# Minibinder substitutions against a bacterial DUF2267 domain-containing protein

Target, a bacterial DUF2267 domain-containing protein: MSSAGLEVFDTTVHKTNQWVNQLAEQLGWEDKHRVFQVLRVTLHTLRDRVPVEEATQLGAQLPILLAGFYYEDWKPAQTPHKERSKEEFLAPIRNYCQEVGLDTDPEPIARQVFRLLSDRIATGEIEEIAAMLPASIRDLWPQAAQV

Starting minibinder: KKKKKKKEDVLDEELAKAGRRFRKAKKKGGSRSEIREVRAEFLEAFRKVFERDLEEFKEAIKDEEDEEIVAEAETFIKKAEKVFKEVAEALENQ

The predicted pose of the binder on its target:
């Protein structure tokens, strides 16, 4: 486990590994560090585009290790970001992919992270988050979450 | 389901309810005292969920004998507590 950048925690932090392993399976990726990083980056761009109280509630439903990274570097006074386009939402994911030389479309990555969230987080919370996003970003969520 | 059962689900539900009340009060332009009250309720609900999850982490590692792993876990616990304080402070300043 290099997810979380914390090899020593791999033997003691089982819940976060369950999330990372599920996302790895959904993406078809073997590199768990990359899986964790795209999860983290996607969560950050989502965190930054919903109201502060919703971003806090989302973080509270994550396994505690993942939650720590979710809240890291957060600037709530700048939340939500004014830019609401899908392209700006995906940019942090695209930038990470480019940085590590991963030639892939960021949109499928975001869809799989949102699928992971929909499987693991309370349905009512997911519906509230999806409803707060612009239609182009809301469309990335599983159809059931878009009521 | 994949979620924790019963008592811990109540804490998650209380946080969600407090969040909706907080958002509603801000959106309607509630008085400063009303917003302060619902913010305090939201922060308290968040504290309870955070403490539950941090205690679960501590329980998961309580019997760990590897001194390096224990030290890393203790460092993470302090980081998590610091993050909670930072989020709570940021919410108070909005």
């Amino acid at each position: 486990m290099s997810s979380a950048g914390l090899e020593v925690f791999d033997t003691t932090v089982h819940k976060t590994n369950q999330w990372v392993n599920q996302l790895a399976e959904q993406l078809g990726w073997e590199d768990k560090h990359r899986v964790f990083q795209v999860l983290r980056v996607t969560l950050h761009t989502l965190r930054d585009r919903v109201p502060v109280e919703e971003a806090t509630q989302l973080g509270a439903q994550l396994p505690i290790l993942l939650a720590g990274f979710y809240y890291e570097d957060w600037k709530p006074a700048q939340t939500p970001h004014k830019e609401r386009s899908k392209e700006e939402f995906l940019a942090p994911i695209r930038n990470y992919c480019q940085e590590v030389g991963l030639d892939t479309d960021p949109e499928p990555i975001a869809r799989q992270v949102f699928r992971l969230l929909s499987d693991r987080i309370a349905t009512g919370e997911i519906e509230e988050i999806a409803a707060m996003l612009p239609a182009s970003i809301r469309d990335l969520w599983p159809q059931a979450a878009q009521v | 389901k994949k979620k924790k059962k019963k008592k811990e689900d109540v804490l998650d539900e209380e946080l969600a309810k407090a969040g909706r009340r907080f958002r509603k009060a801000k959106k309607k332009g509630g008085s400063r005292s009303e917003i302060r009250e619902v913010r305090a309720e939201f922060l308290e609900a968040f504290r309870k969920v955070f403490e539950r999850d941090l205690e679960e982490f501590k329980e998961a590692i309580k019997d760990e004998e590897d001194e390096e792993i224990v030290a890393e876990a203790e460092t993470f616990i302090k980081k998590a507590e610091k993050v909670f304080k930072e989020v709570a402070e940021a919410l108070e300043n909005q």

The structures and binding effects reported here were all predicted, and none was measured.

## Helix 3 and the central contact

The first mutant, Ile69Leu in binder helix 3, left predicted binding unchanged. Isoleucine had rested against target Val8, whereas leucine only grazed target Phe9, suggesting that this contact contributed little. The starting design remained the baseline.

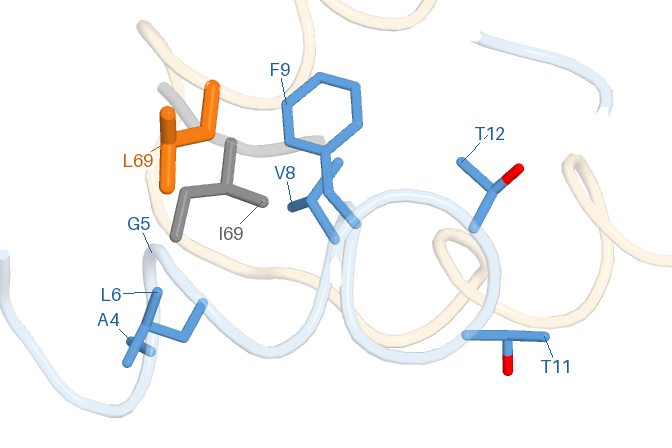
Ile69Leu near target Val8, Phe9 and Thr12, with the old side chain in gray, the new one in orange and target residues in blue. Here and below, any dashes link polar atoms that lie close in one sampled model; the text follows the consensus of the predictions, so the two can differ.

Combining Lys2Glu in the N-terminal tail, Gly19Ser in helix 1 and Phe42Val in helix 2 greatly reduced predicted binding. No reliable pose was obtained. Lys2 had made no stable contact, Gly19 had brushed target Glu53 and Gln57, and Phe42 had packed against target Glu53 and Thr56. Loss of the aromatic ring was a plausible cause, but the substitutions were not tested separately.

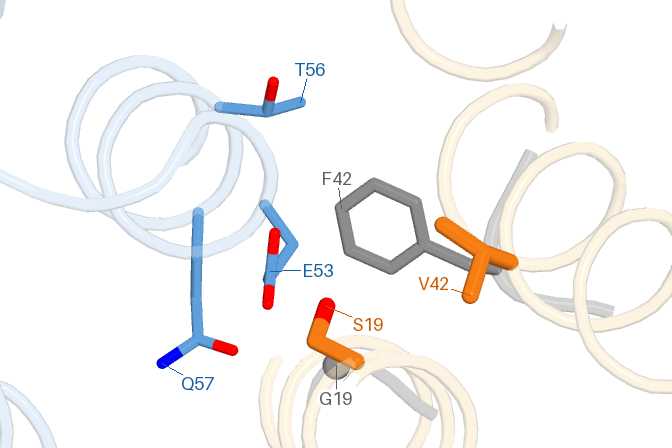
Phe42Val and Gly19Ser with target Glu53, Thr56 and Gln57.

## The N-terminal tail and position 42

With Lys4Asn in the tail, predicted binding improved. Lysine had no persistent partner, but asparagine lay against target Arg120, and binder Phe57 gained a contact with target Leu65. A neutral amide may have approached the arginine more easily than a positively charged side chain. This mutant became the baseline.

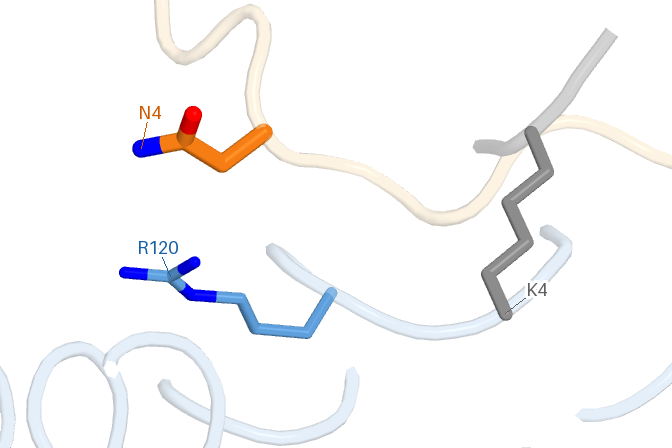
Lys4Asn beside target Arg120, with the old binder overlaid on the new pose.

The helix 2 mutant Phe42Tyr was predicted to bind far worse. Phenylalanine had sat against target Glu53, Thr56 and Gln57, while tyrosine gave no dependable pose. Since the two differ only by a hydroxyl group, the site appeared sensitive to added bulk or polarity.

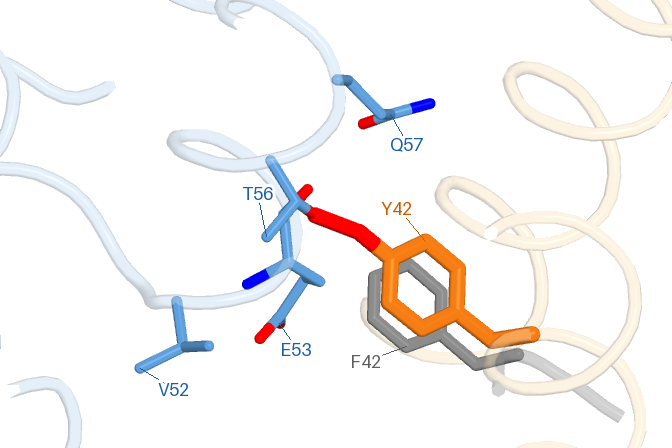
Phe42Tyr among target Val52, Glu53, Thr56 and Gln57.

Lys3Leu, in the tail, had no appreciable effect on predicted binding. Neither side chain held a contact with the target, and the substitution was set aside.

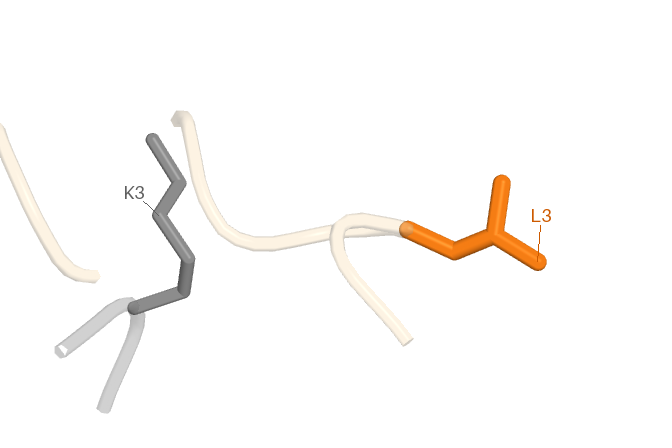
Lys3Leu, with the old binder overlaid on the new pose and no target residue near enough to draw.

## Helix 3, helix 1 and the tail

Glu72His in binder helix 3 was computed to be strongly unfavorable. Glutamate had packed against target Val8, but histidine found no lasting partner, and binder Val87 lost its contact with target Tyr71. These modest changes did not fully explain so large an effect.

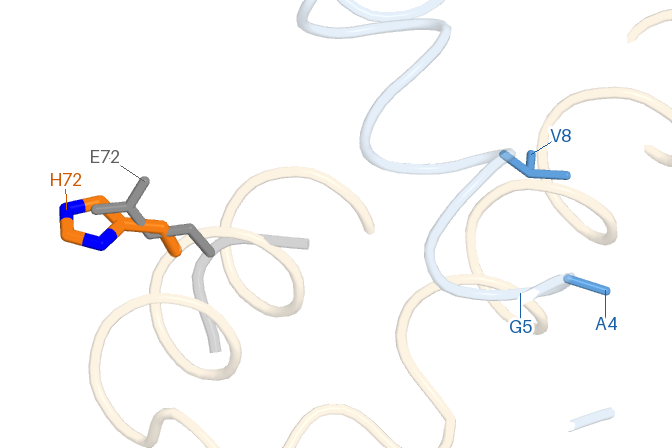
Glu72His near target Ala4, Gly5 and Val8.

When Lys3Leu was combined with Ala16Leu in helix 1 and Ala73Gly in helix 3, the modelled interface improved. Leu3 and Gly73 came into light contact with target Asp119 and Val8, respectively, where their predecessors had no stable partner. Ala16 had skimmed target Gln57, and the longer leucine also reached toward Gln61 and Glu125. Binder Phe46 gained packing against target Ala60. Because Lys3Leu alone had been neutral, the gain probably required at least one of the other substitutions. All three entered the baseline.

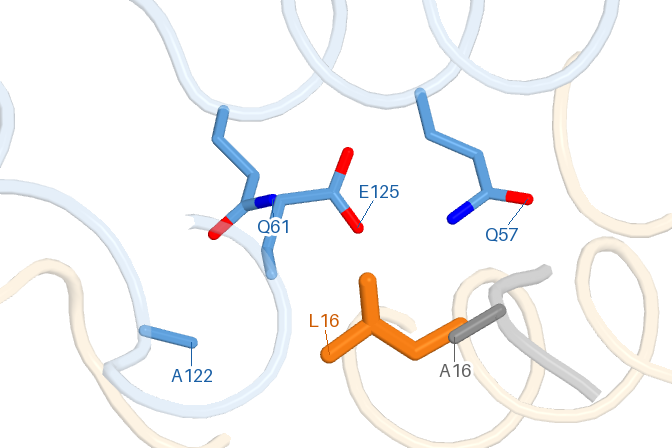
Ala16Leu with target Gln57, Gln61, Ala122 and Glu125.

At the tip of the tail, Lys1Ser left predicted binding about the same. Serine lost the lysine's packing and salt bridge with target Asp119, and binder Glu72 came near the like-charged target Glu7. The terminal salt bridge thus seemed dispensable, as exposed ion pairs often are. The baseline was kept.

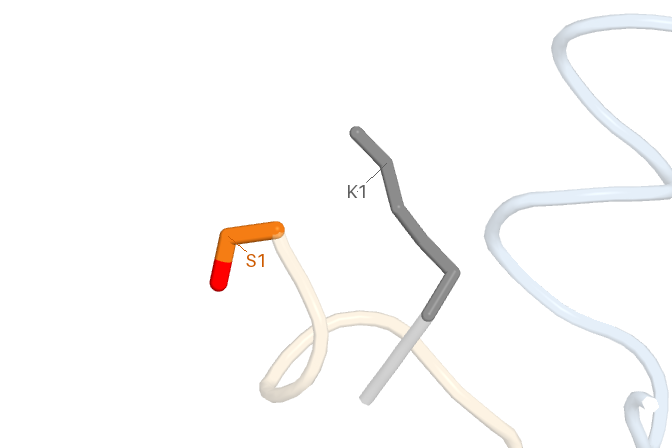
Lys1Ser, with the old binder overlaid on the new pose and no target residue within drawing range.

## The aromatic face and its edges

A mutant carrying Phe22Ile in helix 1, Glu64Lys in the loop after helix 2 and Ala90Val in helix 3 was predicted to bind much worse. Ile22 retained the contact with target Glu53. Position 64 exchanged a slight contact with target Thr12 for packing against Leu6 and Phe9, and Val90 added target Val52 and Ala77 to alanine's contact with Pro76. However, the binder shifted, separating its Phe46 and Val87 from target Tyr71 and its Phe50 from target Ile64. The new contacts apparently did not compensate, although no single substitution could be blamed.

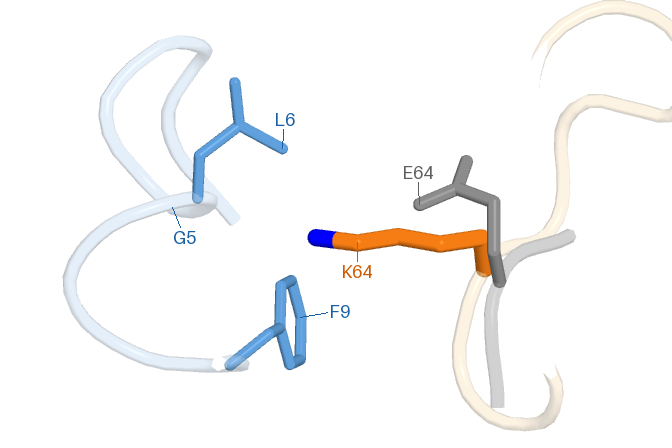
Glu64Lys near target Gly5, Leu6 and Phe9, with the old binder overlaid on the new pose.

Phe76Leu in helix 3 sharply reduced predicted binding. The ring had spanned target Ile64, Leu65, Gly68 and Phe69, of which leucine reached only Gly68. The pose moved, bringing helix 3 residues onto target Trp74 and Pro76 but again breaking the Phe46, Phe50 and Val87 contacts with target Tyr71 and Ile64. A glycine leaves a hollow on a helix surface, and the smaller leucine probably could not cover both this hollow and its hydrophobic rim.

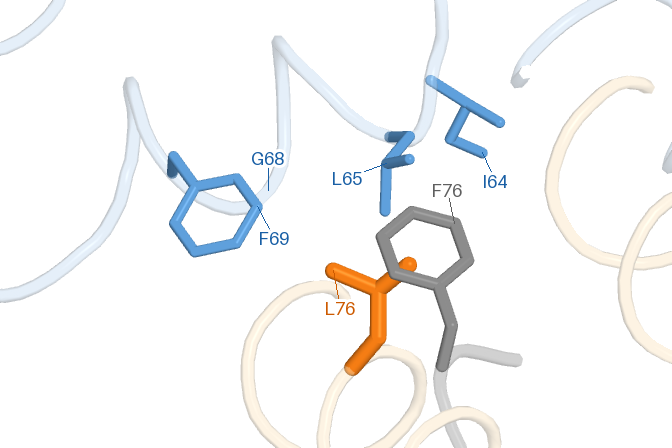
Phe76Leu against target Ile64, Leu65, Gly68 and Phe69.

With Asn4Gln in the tail and Asp53Met and Ile61Thr in helix 2, the modelled interface deteriorated markedly. Gln4 lost asparagine's light contact with target Arg120. Asp53 had packed against target Ile64, whereas methionine only brushed it and nearby residues, including Ala60 and Tyr71. Position 61 moved from target Thr12 to Phe9. In the displaced pose, binder Phe50 and Phe76 both left target Ile64, and Phe46 left Ala60. This loss of aromatic packing may have accounted for the result, but could not be traced to one substitution.

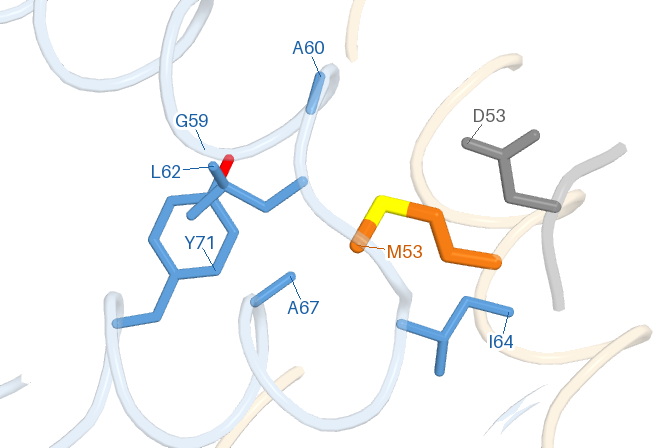
Asp53Met with target Gly59, Ala60, Ile64, Ala67 and Tyr71.

Phe22Gly in helix 1 was computed to be highly unfavorable. It removed the packing against target Glu53, and the binder repositioned. Despite new contacts elsewhere, binder Phe46 lost target Ala60 and Tyr71, and Phe50 lost Ile64. The pose had also shifted in the mutant containing Ile22, so the ring may have helped to seat the binder or support its fold.

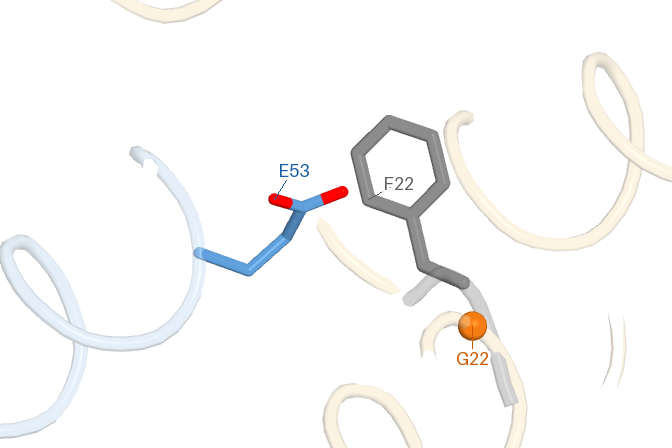
Phe22Gly beside target Glu53.

## Binder position 72 and the tail

The combination of Leu3Asn and Lys5Ser in the tail with Glu72Leu in helix 3 was predicted to bind far worse. Leu3 had lightly touched target Asp119, Lys5 had skirted Asp119, Arg120, Ala122 and Thr123, and Glu72 had packed against target Ala4. None of the replacements held a contact, the pose shifted, and binder Gln94 left target Val52. The effects of the tail and helix substitutions could not be separated.

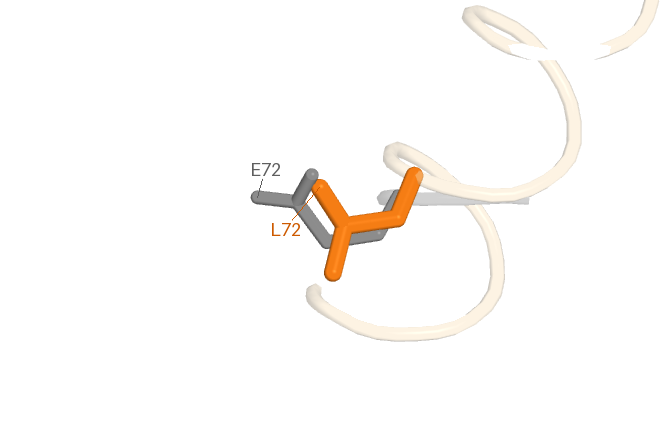
Glu72Leu, with the old binder overlaid on the new pose and no target residue close enough to show.

Glu72Tyr, alone at the same binder position, reduced predicted binding. Tyrosine packed against target Met1 and Phe9 in place of Ala4, so the decline did not reflect a simple lack of contact. Every mutant replacing this glutamate had fared worse, suggesting a role for its charge or shape that the contacts did not reveal.

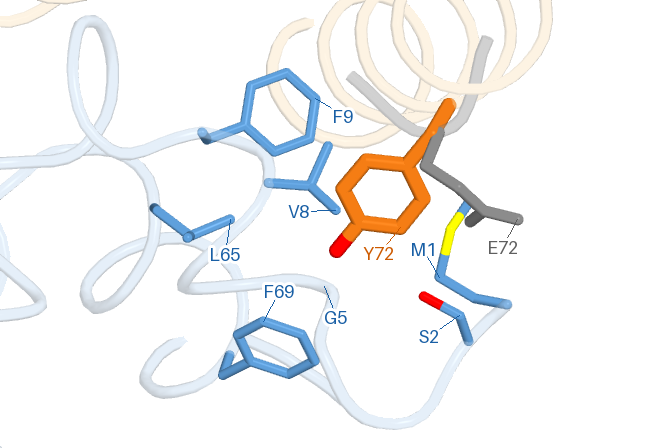
Glu72Tyr with target Met1, Gly5, Val8 and Phe9.

## Contacts across the three helices

Predicted binding was unchanged by Lys6Glu in the tail, Ile61Val in helix 2 and Val87Ala in helix 3 together. Position 6 remained unengaged, Val61 lost isoleucine's contact with target Thr12, and Ala87 kept target Tyr71 but not Trp74. Binder Arg23 lost its salt bridge with target Glu128, and Phe42 lost Glu53. New packing by binder Leu15 on target Ala60, and by Leu16 on Gln61 and Ala122, may have offset these losses. The substitutions were not retained.

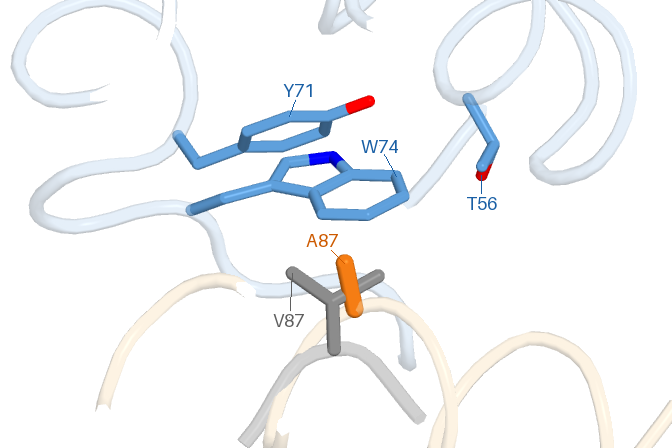
Val87Ala near target Thr56, Tyr71 and Trp74.

Leu15Ala in helix 1 was computed to be neutral and was also left out. Leucine had only grazed target Gln57 and Ala60, and alanine still grazed Gln57, so little packing was at stake. Among other adjustments, the salt bridge from binder Arg23 switched from target Glu128 to Glu125.

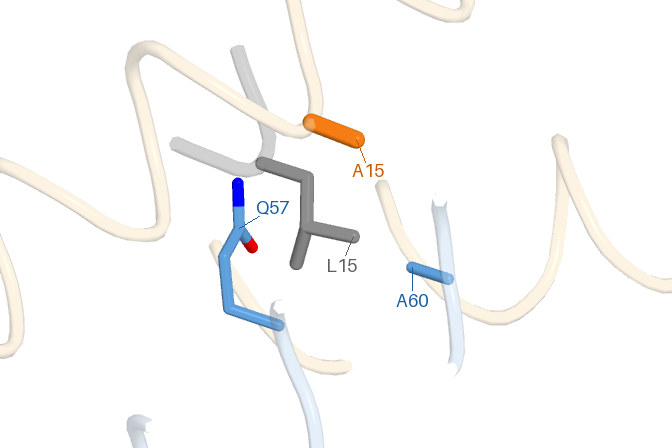
Leu15Ala with target Gln57 and Ala60.

## The base of the tail and helix 2

The Glu8Met mutant, altered in the tail, was predicted to bind better. Glutamate had no steady partner, whereas methionine packed against target Ala122. Binder Lys5 gained a hydrogen bond to the backbone of target Ile121, although Phe46 lost target Ala60. A flexible nonpolar side chain probably suited the alanine better than a carboxylate did, and may have helped hold the tail in place. This mutant became the baseline.

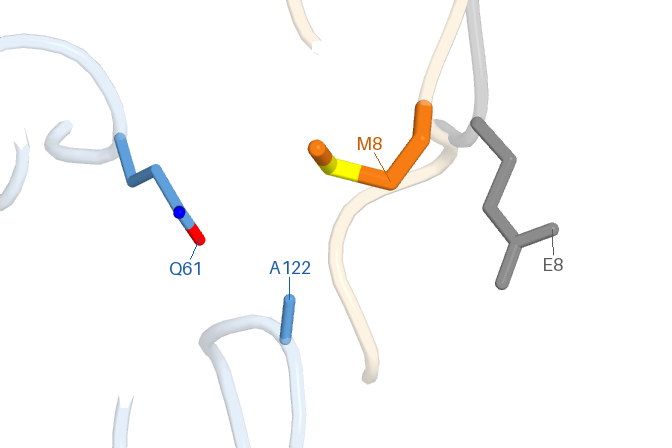
Glu8Met beside target Gln61 and Ala122.

Phe42Tyr, tested on this baseline, reduced predicted binding. Where phenylalanine had packed against target Glu53, Thr56 and Gln57, tyrosine hydrogen-bonded to Thr56, Gln57 and the backbones of Glu53 and Gln57. Meanwhile, binder Leu16, Arg23 and Phe46 lost their packing against target Gln57, Glu53 and Tyr71, respectively. The hydroxyl thus appeared to find partners at the expense of the surrounding fit, and the substitution was rejected.

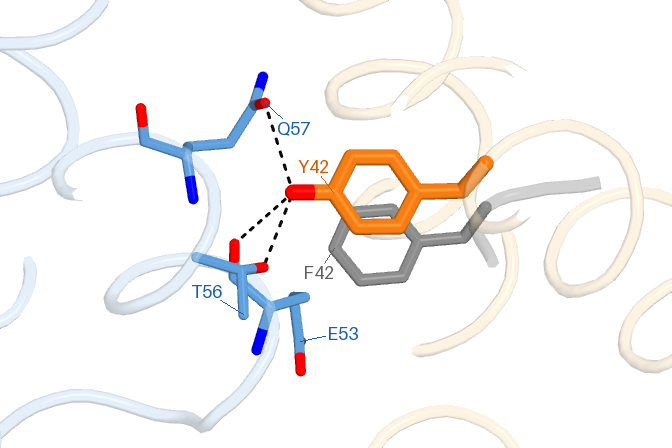
Phe42Tyr with target Glu53, Thr56 and Gln57.

## What the predictions favored against this target

The best design carried Lys3Leu, Lys4Asn, Glu8Met, Ala16Leu and Ala73Gly. It was predicted to bind far better than the starting design, with a confidently modelled interface.

Final sequence: KKLNKKKMDVLDEELLKAGRRFRKAKKKGGSRSEIREVRAEFLEAFRKVFERDLEEFKEAIKDEEDEEIVAEGETFIKKAEKVFKEVAEALENQ

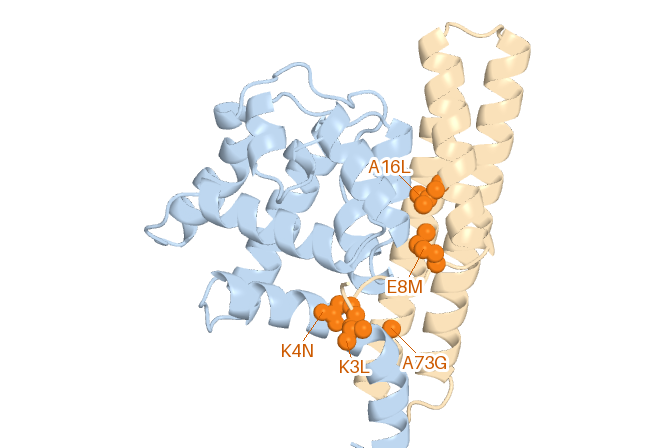
The final complex, with the target in pale blue, the binder in pale orange and side chains that differ from the start as orange spheres.

The predictions favored an aromatic core, with binder Phe42 on target Glu53, Thr56 and Gln57, Phe46 on Thr56 and Tyr71, Phe50 and Phe57 on Ile64, and Phe76 across Ile64, Leu65 and Gly68. Binder Val83, Val87, Ala90 and Leu91 extended this nonpolar face over target Tyr71, Trp74, Pro76 and Val52. Around it, basic side chains met the target's acidic residues: binder Arg20, Arg23 and Lys26 paired with the group formed by Glu53, Glu54 and Glu128, and Lys79 with target Glu72. Most of these residues were not varied individually, so their roles were inferred from the models.

In the tail, the predictions favored neutral asparagine at position 4 beside target Arg120 and nonpolar methionine at position 8 on target Ala122, with Lys5 hydrogen-bonded to the target backbone. Positions 1, 3, 15 and 69 tolerated the single substitutions tried. The changes to avoid were shrinking Phe22 or Phe76, adding a hydroxyl to Phe42, and replacing binder Glu72. New contacts did not improve predicted binding when they came at the cost of the aromatic packing on target Ile64 and Tyr71.